The target is a bacterial HTH arsR-type domain-containing protein.

Target sequence: MNAEQQIEKNIIDSTSEFFKILADNTRLHIINLLLDREMFVNDIANALNMTNSSISHQLKKMKDNDVVKSRKDGKEVYYSLNDDHVKSIFLTTIDHIKHSQEGK

Starting minibinder sequence: DEEVLRAFAALVRELARRRRSARPGLYFFVNRLGVAYLVRRTRRGRERVVLAAEMSITYDPATDEVRFRERDETVRQNARRFIEAARRLD

Predicted starting complex, target first:
């Protein structure tokens, strides 16, 4: 197997890991909240009716896997979607699900 | 019940119009998937989401219409939260 074939295999495996991060109900709701605005952790937790520690745990896992990014503003940490690709993947998947349910 | 949703819709229309002004204060935004946001803009132009909820609503700025896909108790509870927050923060 040459180096180009191993790079392609590694990208597929990484893509699999990325989708495993997205395959979680709570993390999908977090993505939905972050589609158009960054948010402070407490506001995310309040919006989902969950504890700050639970949301912080989810955000750390999502950040470690390039689903979200953070920025500090003084003592506060704000989260947003990592990039437009994450947003596009989420919205396209939602559109697909809507069309599938309409066909039924 | 319809009273709280009617009051919320009026609030949405009022605060969504403010978004276009770029002035400091409270304004309202709905994303394409029906997440509602109450946002505070400071005099320096900084914006912070101060309340958000998944409400499955839409707002059309061309017609000034607010539509609810769901009218269940969760939506009503969230509408009350937005009304109370806007009154407290205004």
């Amino acid at each position: 197997m040459n180096a180009e074939q191993q790079i392609e295999k590694n990208i597929i495996d990484s893509t699999s890991e990325f989708f495993k991060i997205l395959a979680d109900n709570t993390r999908l709701h977090i993505i939905n909240l972050l589609l158009d605005r960054e948010m402070f952790v407490n506001d995310i937790a309040n919006a989902l009716n969950m504890t700050n520690s639970s949301i912080s745990h989810q955000l750390k896992k999502m950040k470690d896997n390039d689903v979200v990014k953070s920025r500090k503003d003084g003592k506060e940490v704000y989260y947003s979607l990592n990039d437009d690709h994450v947003k596009s993947i989420f919205l396209t998947t939602i559109d697909h699900i809507k069309h599938s349910q309409e066909g039924k | 019940d319809e009273e709280v949703l009617r009051a919320f819709a009026a609030l949405v229309r009022e605060l969504a119009r403010r978004r276009r002004s770029a002035r400091p204060g409270l304004y309202f935004f709905v994303n394409r998937l029906g997440v509602a946001y109450l946002v505070r803009r400071t005099r320096r132009g900084r914006e912070r989401v101060v309340l958000a909820a998944e409400m499955s609503i839409t707002y059309d700025p061309a017609t000034d219409e607010v539509r609810f896909r769901e009218r269940d108790e969760t939506v009503r509870q969230n509408a009350r939260r937005f009304i109370e927050a806007a009154r407290r923060l205004d």

All structures and outcomes here are computed predictions, not experimental measurements.

## Candidate 1

What does Arg48Val, in the binder's third strand, do to the starting design?

Prediction: The candidate ranks far lower. Arg48 forms salt bridges with target Asp43 and Glu76, whereas the valine variant finds no reliable pose. A short, uncharged side chain probably cannot serve this acidic patch.

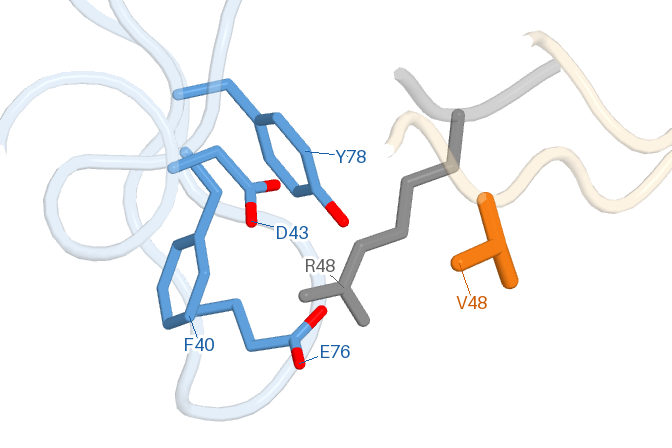
Arg48Val on the parent's pose near target Asp43, Glu76 and Tyr78, with the old side chain gray, the new one orange and target residues blue. Here and below, any dashes link polar atoms that lie close in one sampled model; the description keeps to bonds found in a majority of the models.

## Candidate 2

How does Asn31Ala, in the first strand, fare?

Prediction: It underperforms in silico. Binder Asn31 hydrogen-bonds to the backbone of target Asn32. Alanine has no amide to make that bond, which may be why the binder's placement becomes uncertain.

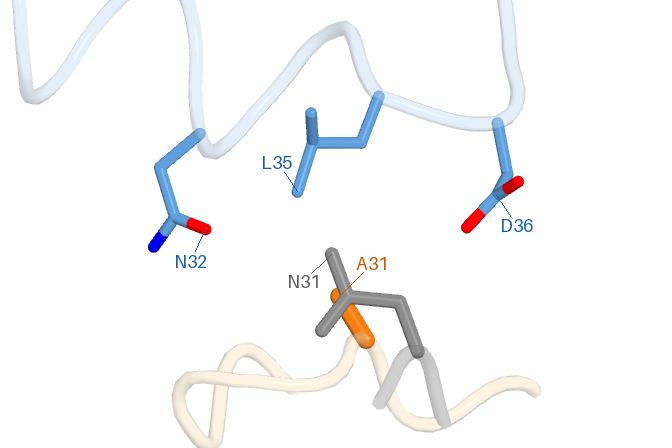
Asn31Ala near target Asn32, Leu35 and Asp36.

## Candidate 3

What follows from pairing Leu33Gly, in a loop, with Tyr37Arg, in the second strand?

Prediction: The pair is predicted to bind much worse, and no dependable pose emerges. Binder Leu33 lies against target Asn32, Leu35, Phe90, Leu91 and Ile94, while Tyr37 hydrogen-bonds to the backbone of target Leu33. Either replacement could be responsible.

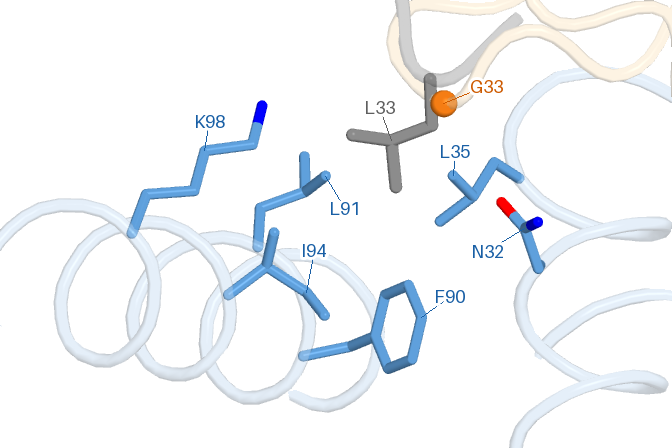
Leu33Gly on the parent's pose near target Leu35, Phe90, Leu91 and Ile94.

## Candidate 4

Where does Phe29Glu, in the first strand, place the design?

Prediction: It ranks higher and becomes the parent sequence. Phe29 rests against target Asp36, whereas glutamate forms a salt bridge with target Arg37, likely a better use of this charged surface. Binder Arg48 loses its bridge to target Asp43 but settles against Tyr78, and binder Ala52 meets target Met39.

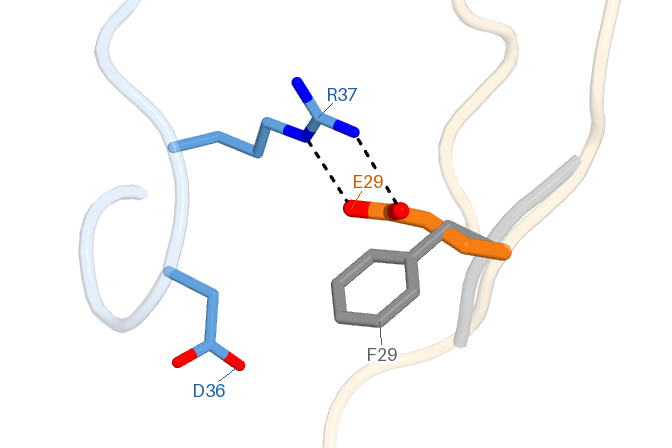
Phe29Glu near target Asp36 and Arg37.

## Candidate 5

What does Tyr37Arg do alone?

Prediction: The ranking is essentially unchanged, so the parent stays. Like tyrosine, the arginine touches target Arg37 and bonds to the backbone of target Leu33, and it adds a backbone bond to Leu35. That gain may be offset by the neighboring positive charges and the loss of binder Asn31's hydrogen bond.

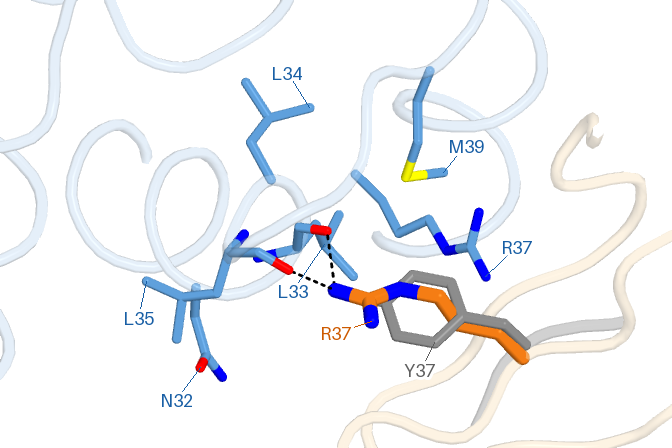
Tyr37Arg near target Leu33, Leu35 and Arg37.

## Candidate 6

How do Glu47Ile in the third strand, Glu54Asp in a loop and Arg81Met in the second helix fare together?

Prediction: They are predicted to destabilize the complex greatly, leaving its geometry unresolved. In the parent, Glu47 pairs with target Arg37, Glu54 hydrogen-bonds to target His29 and Asn32, and Arg81 only grazes target Asn46. The glutamates seem the likelier losses, though neither is isolated.

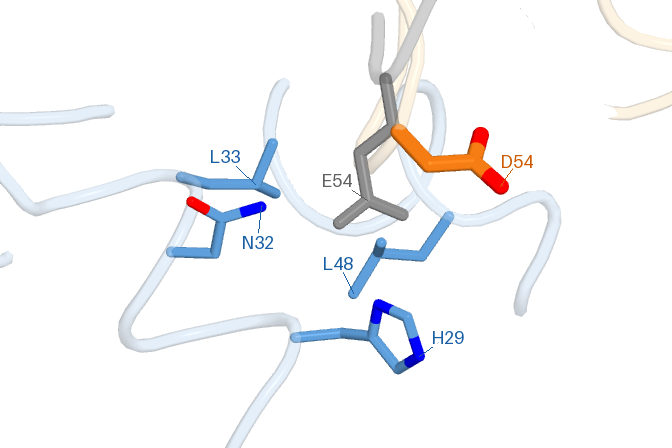
Glu54Asp on the parent's pose near target His29 and Asn32.

## Candidate 7

What is the effect of Leu33Gly by itself?

Prediction: This candidate ranks lower. Leucine nestles against target Asn32, Leu35, Phe90 and Ile94, but glycine only brushes Asn32 and Leu35. Binder Arg48 regains target Asp43 while leaving Tyr78, and the hydrophobic packing appears to go without adequate compensation.

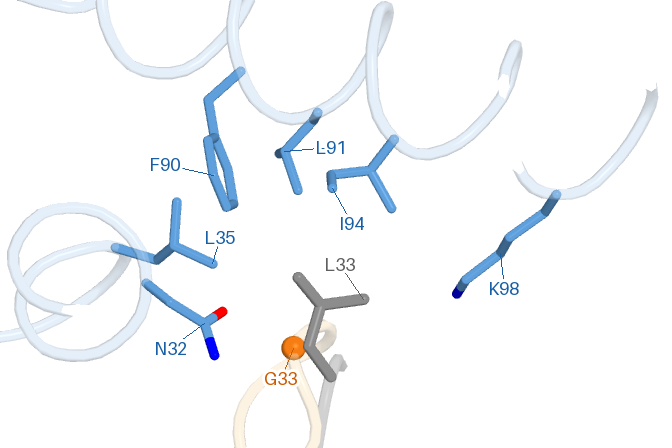
Leu33Gly near target Asn32, Leu35, Phe90 and Ile94.

## Candidate 8

What happens when Tyr27Phe, in the first strand, joins Leu33Gly and Tyr37Arg?

Prediction: The trio outperforms the parent in silico, and all three replacements carry forward. Tyr27 has no stable contact in the parent, and phenylalanine just reaches target Arg37. Gly33 trades leucine's packing for a backbone hydrogen bond to target Asn32, while binder Arg37 bonds to the backbone of target Leu33 and Leu35. Binder Asn31 gains packing on target Leu35, and Arg48 recovers target Asp43. Neither Leu33Gly nor Tyr37Arg helps alone, so the benefit seems to depend on context.

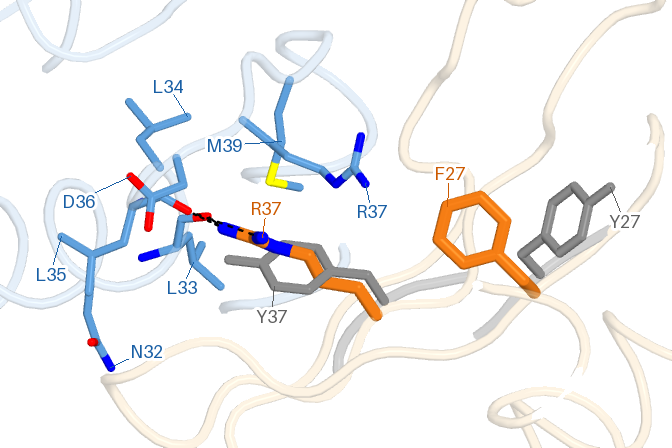
Tyr37Arg and Tyr27Phe near target Leu33, Leu35 and Arg37.

## Candidate 9

How does the reversal Phe27Tyr perform with Glu54Pro?

Prediction: The design drops far down the ranking. Proline loses Glu54's hydrogen bonds to target His29 and Asn32 and merely skims target Ala47. Tyr27 makes no lasting contact, and binder Glu29 stops packing against target Arg37. The missing hydrogen bonds are a plausible cause, but both replacements may contribute.

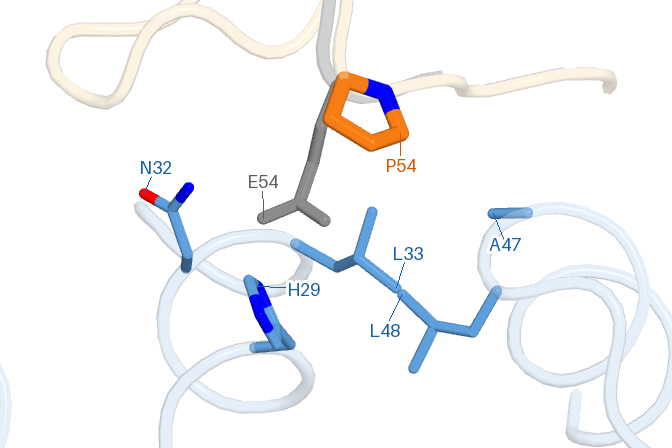
Glu54Pro near target His29, Asn32 and Ala47.

## Candidate 10

And if Phe27Tyr comes with Glu54Asp?

Prediction: Much worse binding is predicted. Tyr27 now hydrogen-bonds to target Arg37, but Asp54 hardly reaches target His29 and Asn32. Aspartate keeps glutamate's charge and is one carbon shorter, suggesting that reach matters, although the accompanying tyrosine prevents a clean comparison.

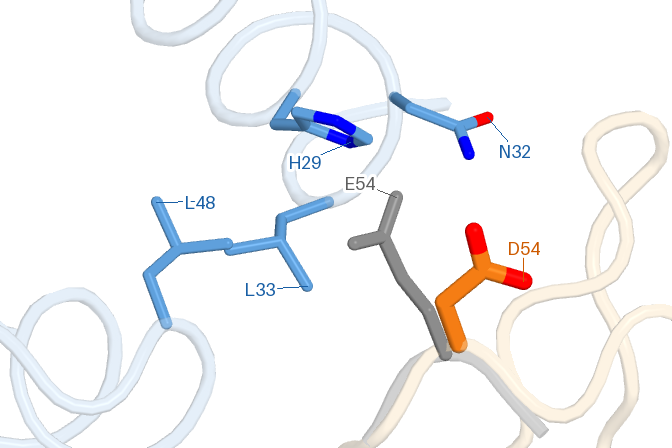
Glu54Asp near target His29 and Asn32.

## Candidate 11

What comes of Asn31Leu with Arg48Gln?

Prediction: The candidate underperforms badly in silico and has no trustworthy pose. Leucine cannot reproduce Asn31's hydrogen bond to the backbone of target Asn32, and neutral glutamine cannot form Arg48's salt bridges with target Asp43 and Glu76. Both positions also suffer when changed singly, so each probably contributes.

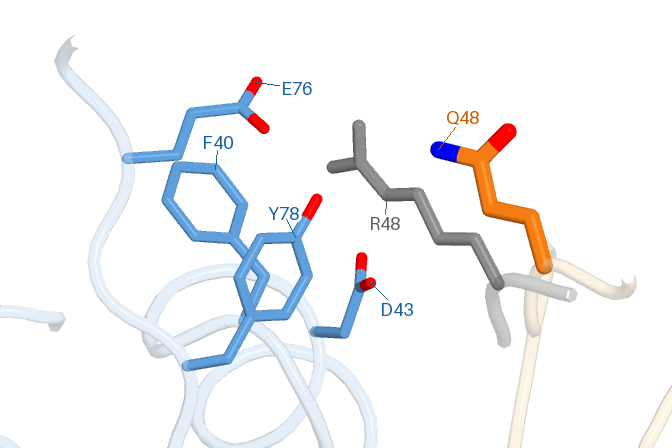
Arg48Gln near target Asp43, Glu76 and Tyr78.

## Candidate 12

How do Phe27Met and Glu47Thr affect the design?

Prediction: A large destabilization is predicted, with no clear binding arrangement. Phe27 makes only glancing contact with target Arg37, whereas Glu47 lies against it and forms a salt bridge. Losing that negative charge is the more evident explanation, though methionine may share the blame.

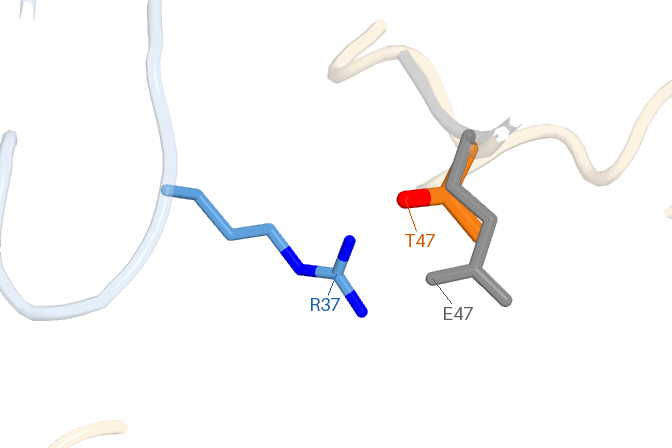
Glu47Thr on the parent's pose near target Arg37.

## Candidate 13

What about Glu47Asp together with Arg48Val?

Prediction: It ranks below the parent. Asp47 preserves the packing and salt bridge with target Arg37, but Val48 keeps none of arginine's contacts with target Asp43, Glu76 and Tyr78. Binder Arg41 also approaches the like charge of target Arg37. The cost probably comes mainly from position 48.

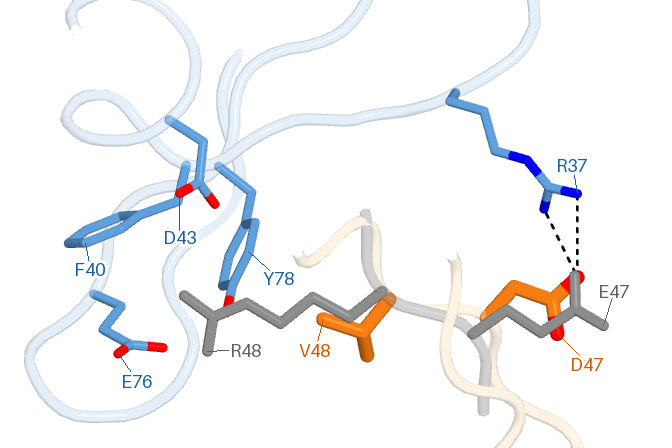
Arg48Val and Glu47Asp near target Arg37, Asp43, Glu76 and Tyr78.

## Candidate 14

What does Val49Ser, in the third strand, do?

Prediction: It is predicted to bind far worse. Valine fits against target Arg37 and Met39, while the smaller, polar serine only grazes target Arg37 and Asp43. Binder Arg37 loses its bond to target Leu35, Arg48 its bridge to target Asp43, and Ala52 its contact with target Met39. Valine's nonpolar bulk seems to seat the surrounding interface.

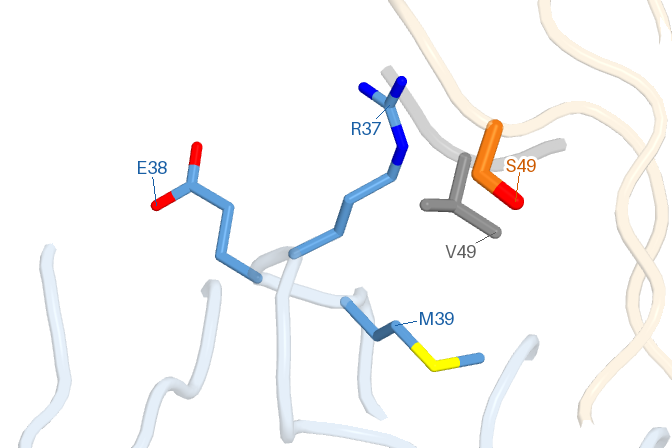
Val49Ser near target Arg37, Glu38 and Met39.

## Candidate 15

How does the binder respond to Arg19Met, in the first helix, plus Arg37Gln?

Prediction: It ranks much lower. Both replacements remove positive charge from beside target Arg37, which Met19 scarcely touches. However, Gln37 keeps only the backbone bond to target Leu33, giving up the bond to Leu35 and the packing on target Arg37. Those contacts may be worth more than the relief from repulsion.

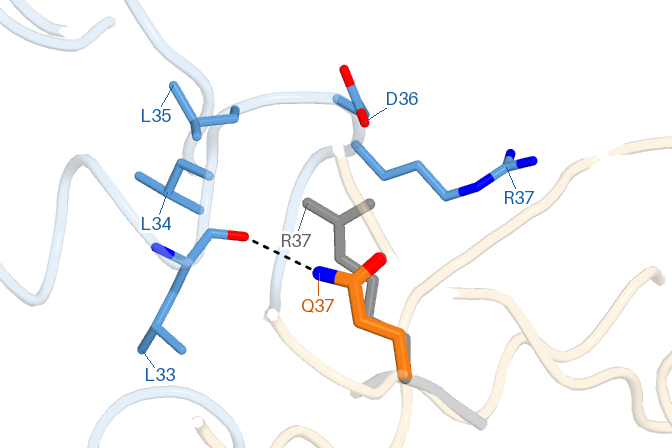
Arg37Gln near target Leu33, Leu35 and Arg37.

## Candidate 16

What does Arg19Asp do on its own?

Prediction: It ranks about level with the parent, which is retained. The like-charge pairing with target Arg37 disappears, but aspartate finds no regular partner, and binder Arg48 loses its bridge to target Asp43. Charge at position 19 appears to matter little.

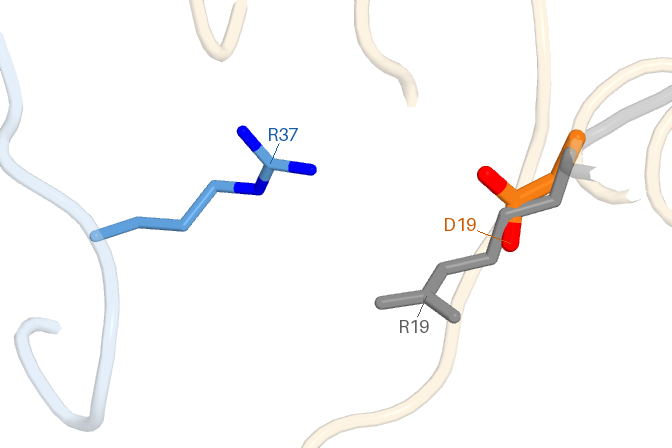
Arg19Asp near target Arg37.

## Candidate 17

How do Arg32Ala, in a loop, and Glu73Pro, in the second helix, fare?

Prediction: Together they are predicted to stabilize the complex, giving a new parent sequence. Alanine rests on target Leu91 as arginine does, and neither residue at position 73 holds a contact with the target. The contacts do not explain the gain, and neither replacement can be credited alone.

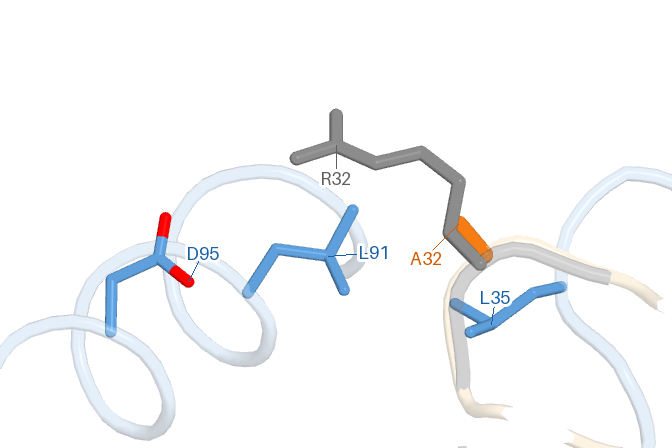
Arg32Ala near target Leu35, Leu91 and Asp95.

## Candidate 18

What results from combining Arg19Tyr, Arg48Gln and Arg81Ser?

Prediction: The combination underperforms heavily in silico, and the binder cannot be placed with confidence. In this parent, Arg48 bridges to target Glu76 and both hydrogen-bonds to and packs against Tyr78. Arg19 sits near target Arg37, and Arg81 only skims target Asn46 and Ala47, so Arg48 is the likeliest loss.

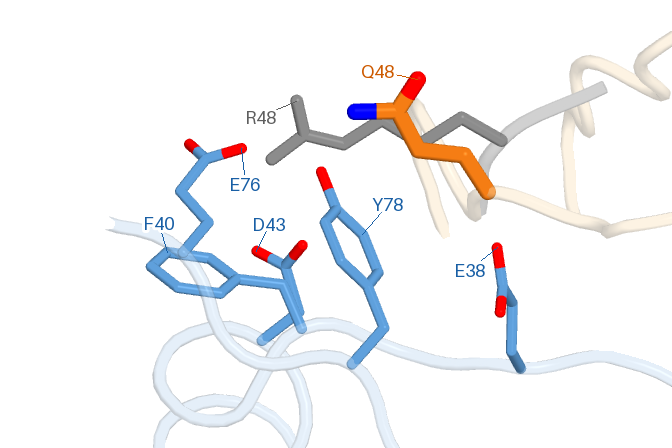
Arg48Gln on the parent's pose near target Asp43, Glu76 and Tyr78.

## Candidate 19

Where do Asn31Glu and Glu54Arg leave the design?

Prediction: It ranks far lower, without a convincing pose. Glutamate lacks the amide donor that Asn31 can offer the backbone of target Asn32. Arginine reverses the charge at position 54 and adds bulk where Glu54 bonds to target His29 and Asn32. Either change could disrupt this region.

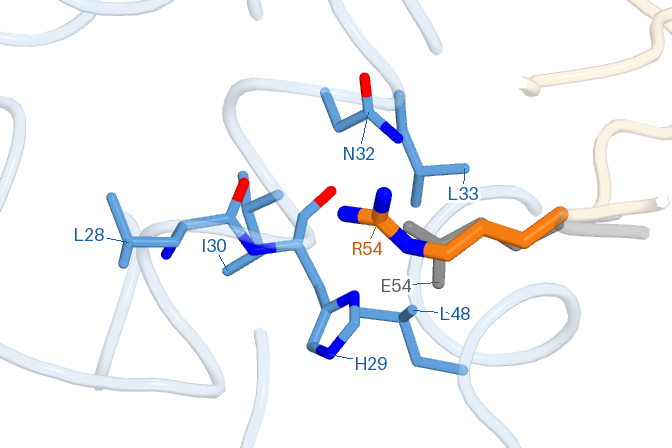
Glu54Arg on the parent's pose near target His29, Asn32 and Leu33.

## What the predictions favor

The best design is candidate 17, which carries Tyr27Phe, Phe29Glu, Arg32Ala, Leu33Gly, Tyr37Arg and Glu73Pro. It ranks far above the start and has a confidently modelled interface.

Final sequence: DEEVLRAFAALVRELARRRRSARPGLFFEVNAGGVARLVRRTRRGRERVVLAAEMSITYDPATDEVRFRERDPTVRQNARRFIEAARRLD

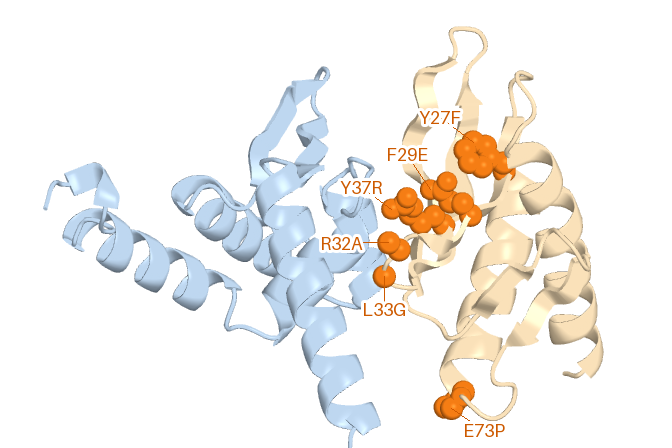
The final complex, with the target pale blue, the binder pale orange and side chains that differ from the start as orange spheres.

Around target Arg37, the predictions favor acidic side chains at binder positions 29 and 47, with nonpolar Val49 covering target Arg37 and Met39. Position 48 favors a long, positive arginine that reaches target Glu76 and Tyr78, and sometimes Asp43.

Along the target's His29 to Leu35 stretch, they favor hydrogen bonding: binder Asn31 to the backbone of target Asn32, and Glu54 to target His29 and Asn32. Binder Gly33 and Arg37 add backbone bonds, but improve the ranking only in combination with Phe27 and with Glu29 present. Alanine suffices at binder position 32, against target Leu91.

The predictions argue against shortening or neutralizing Arg48, making Val49 small and polar, or dropping Asn31's amide. Every candidate that removes the charge at position 47 or replaces Glu54 also ranks far lower, though always with other replacements present. Removing binder arginines merely because they lie near target Arg37 brings no predicted gain.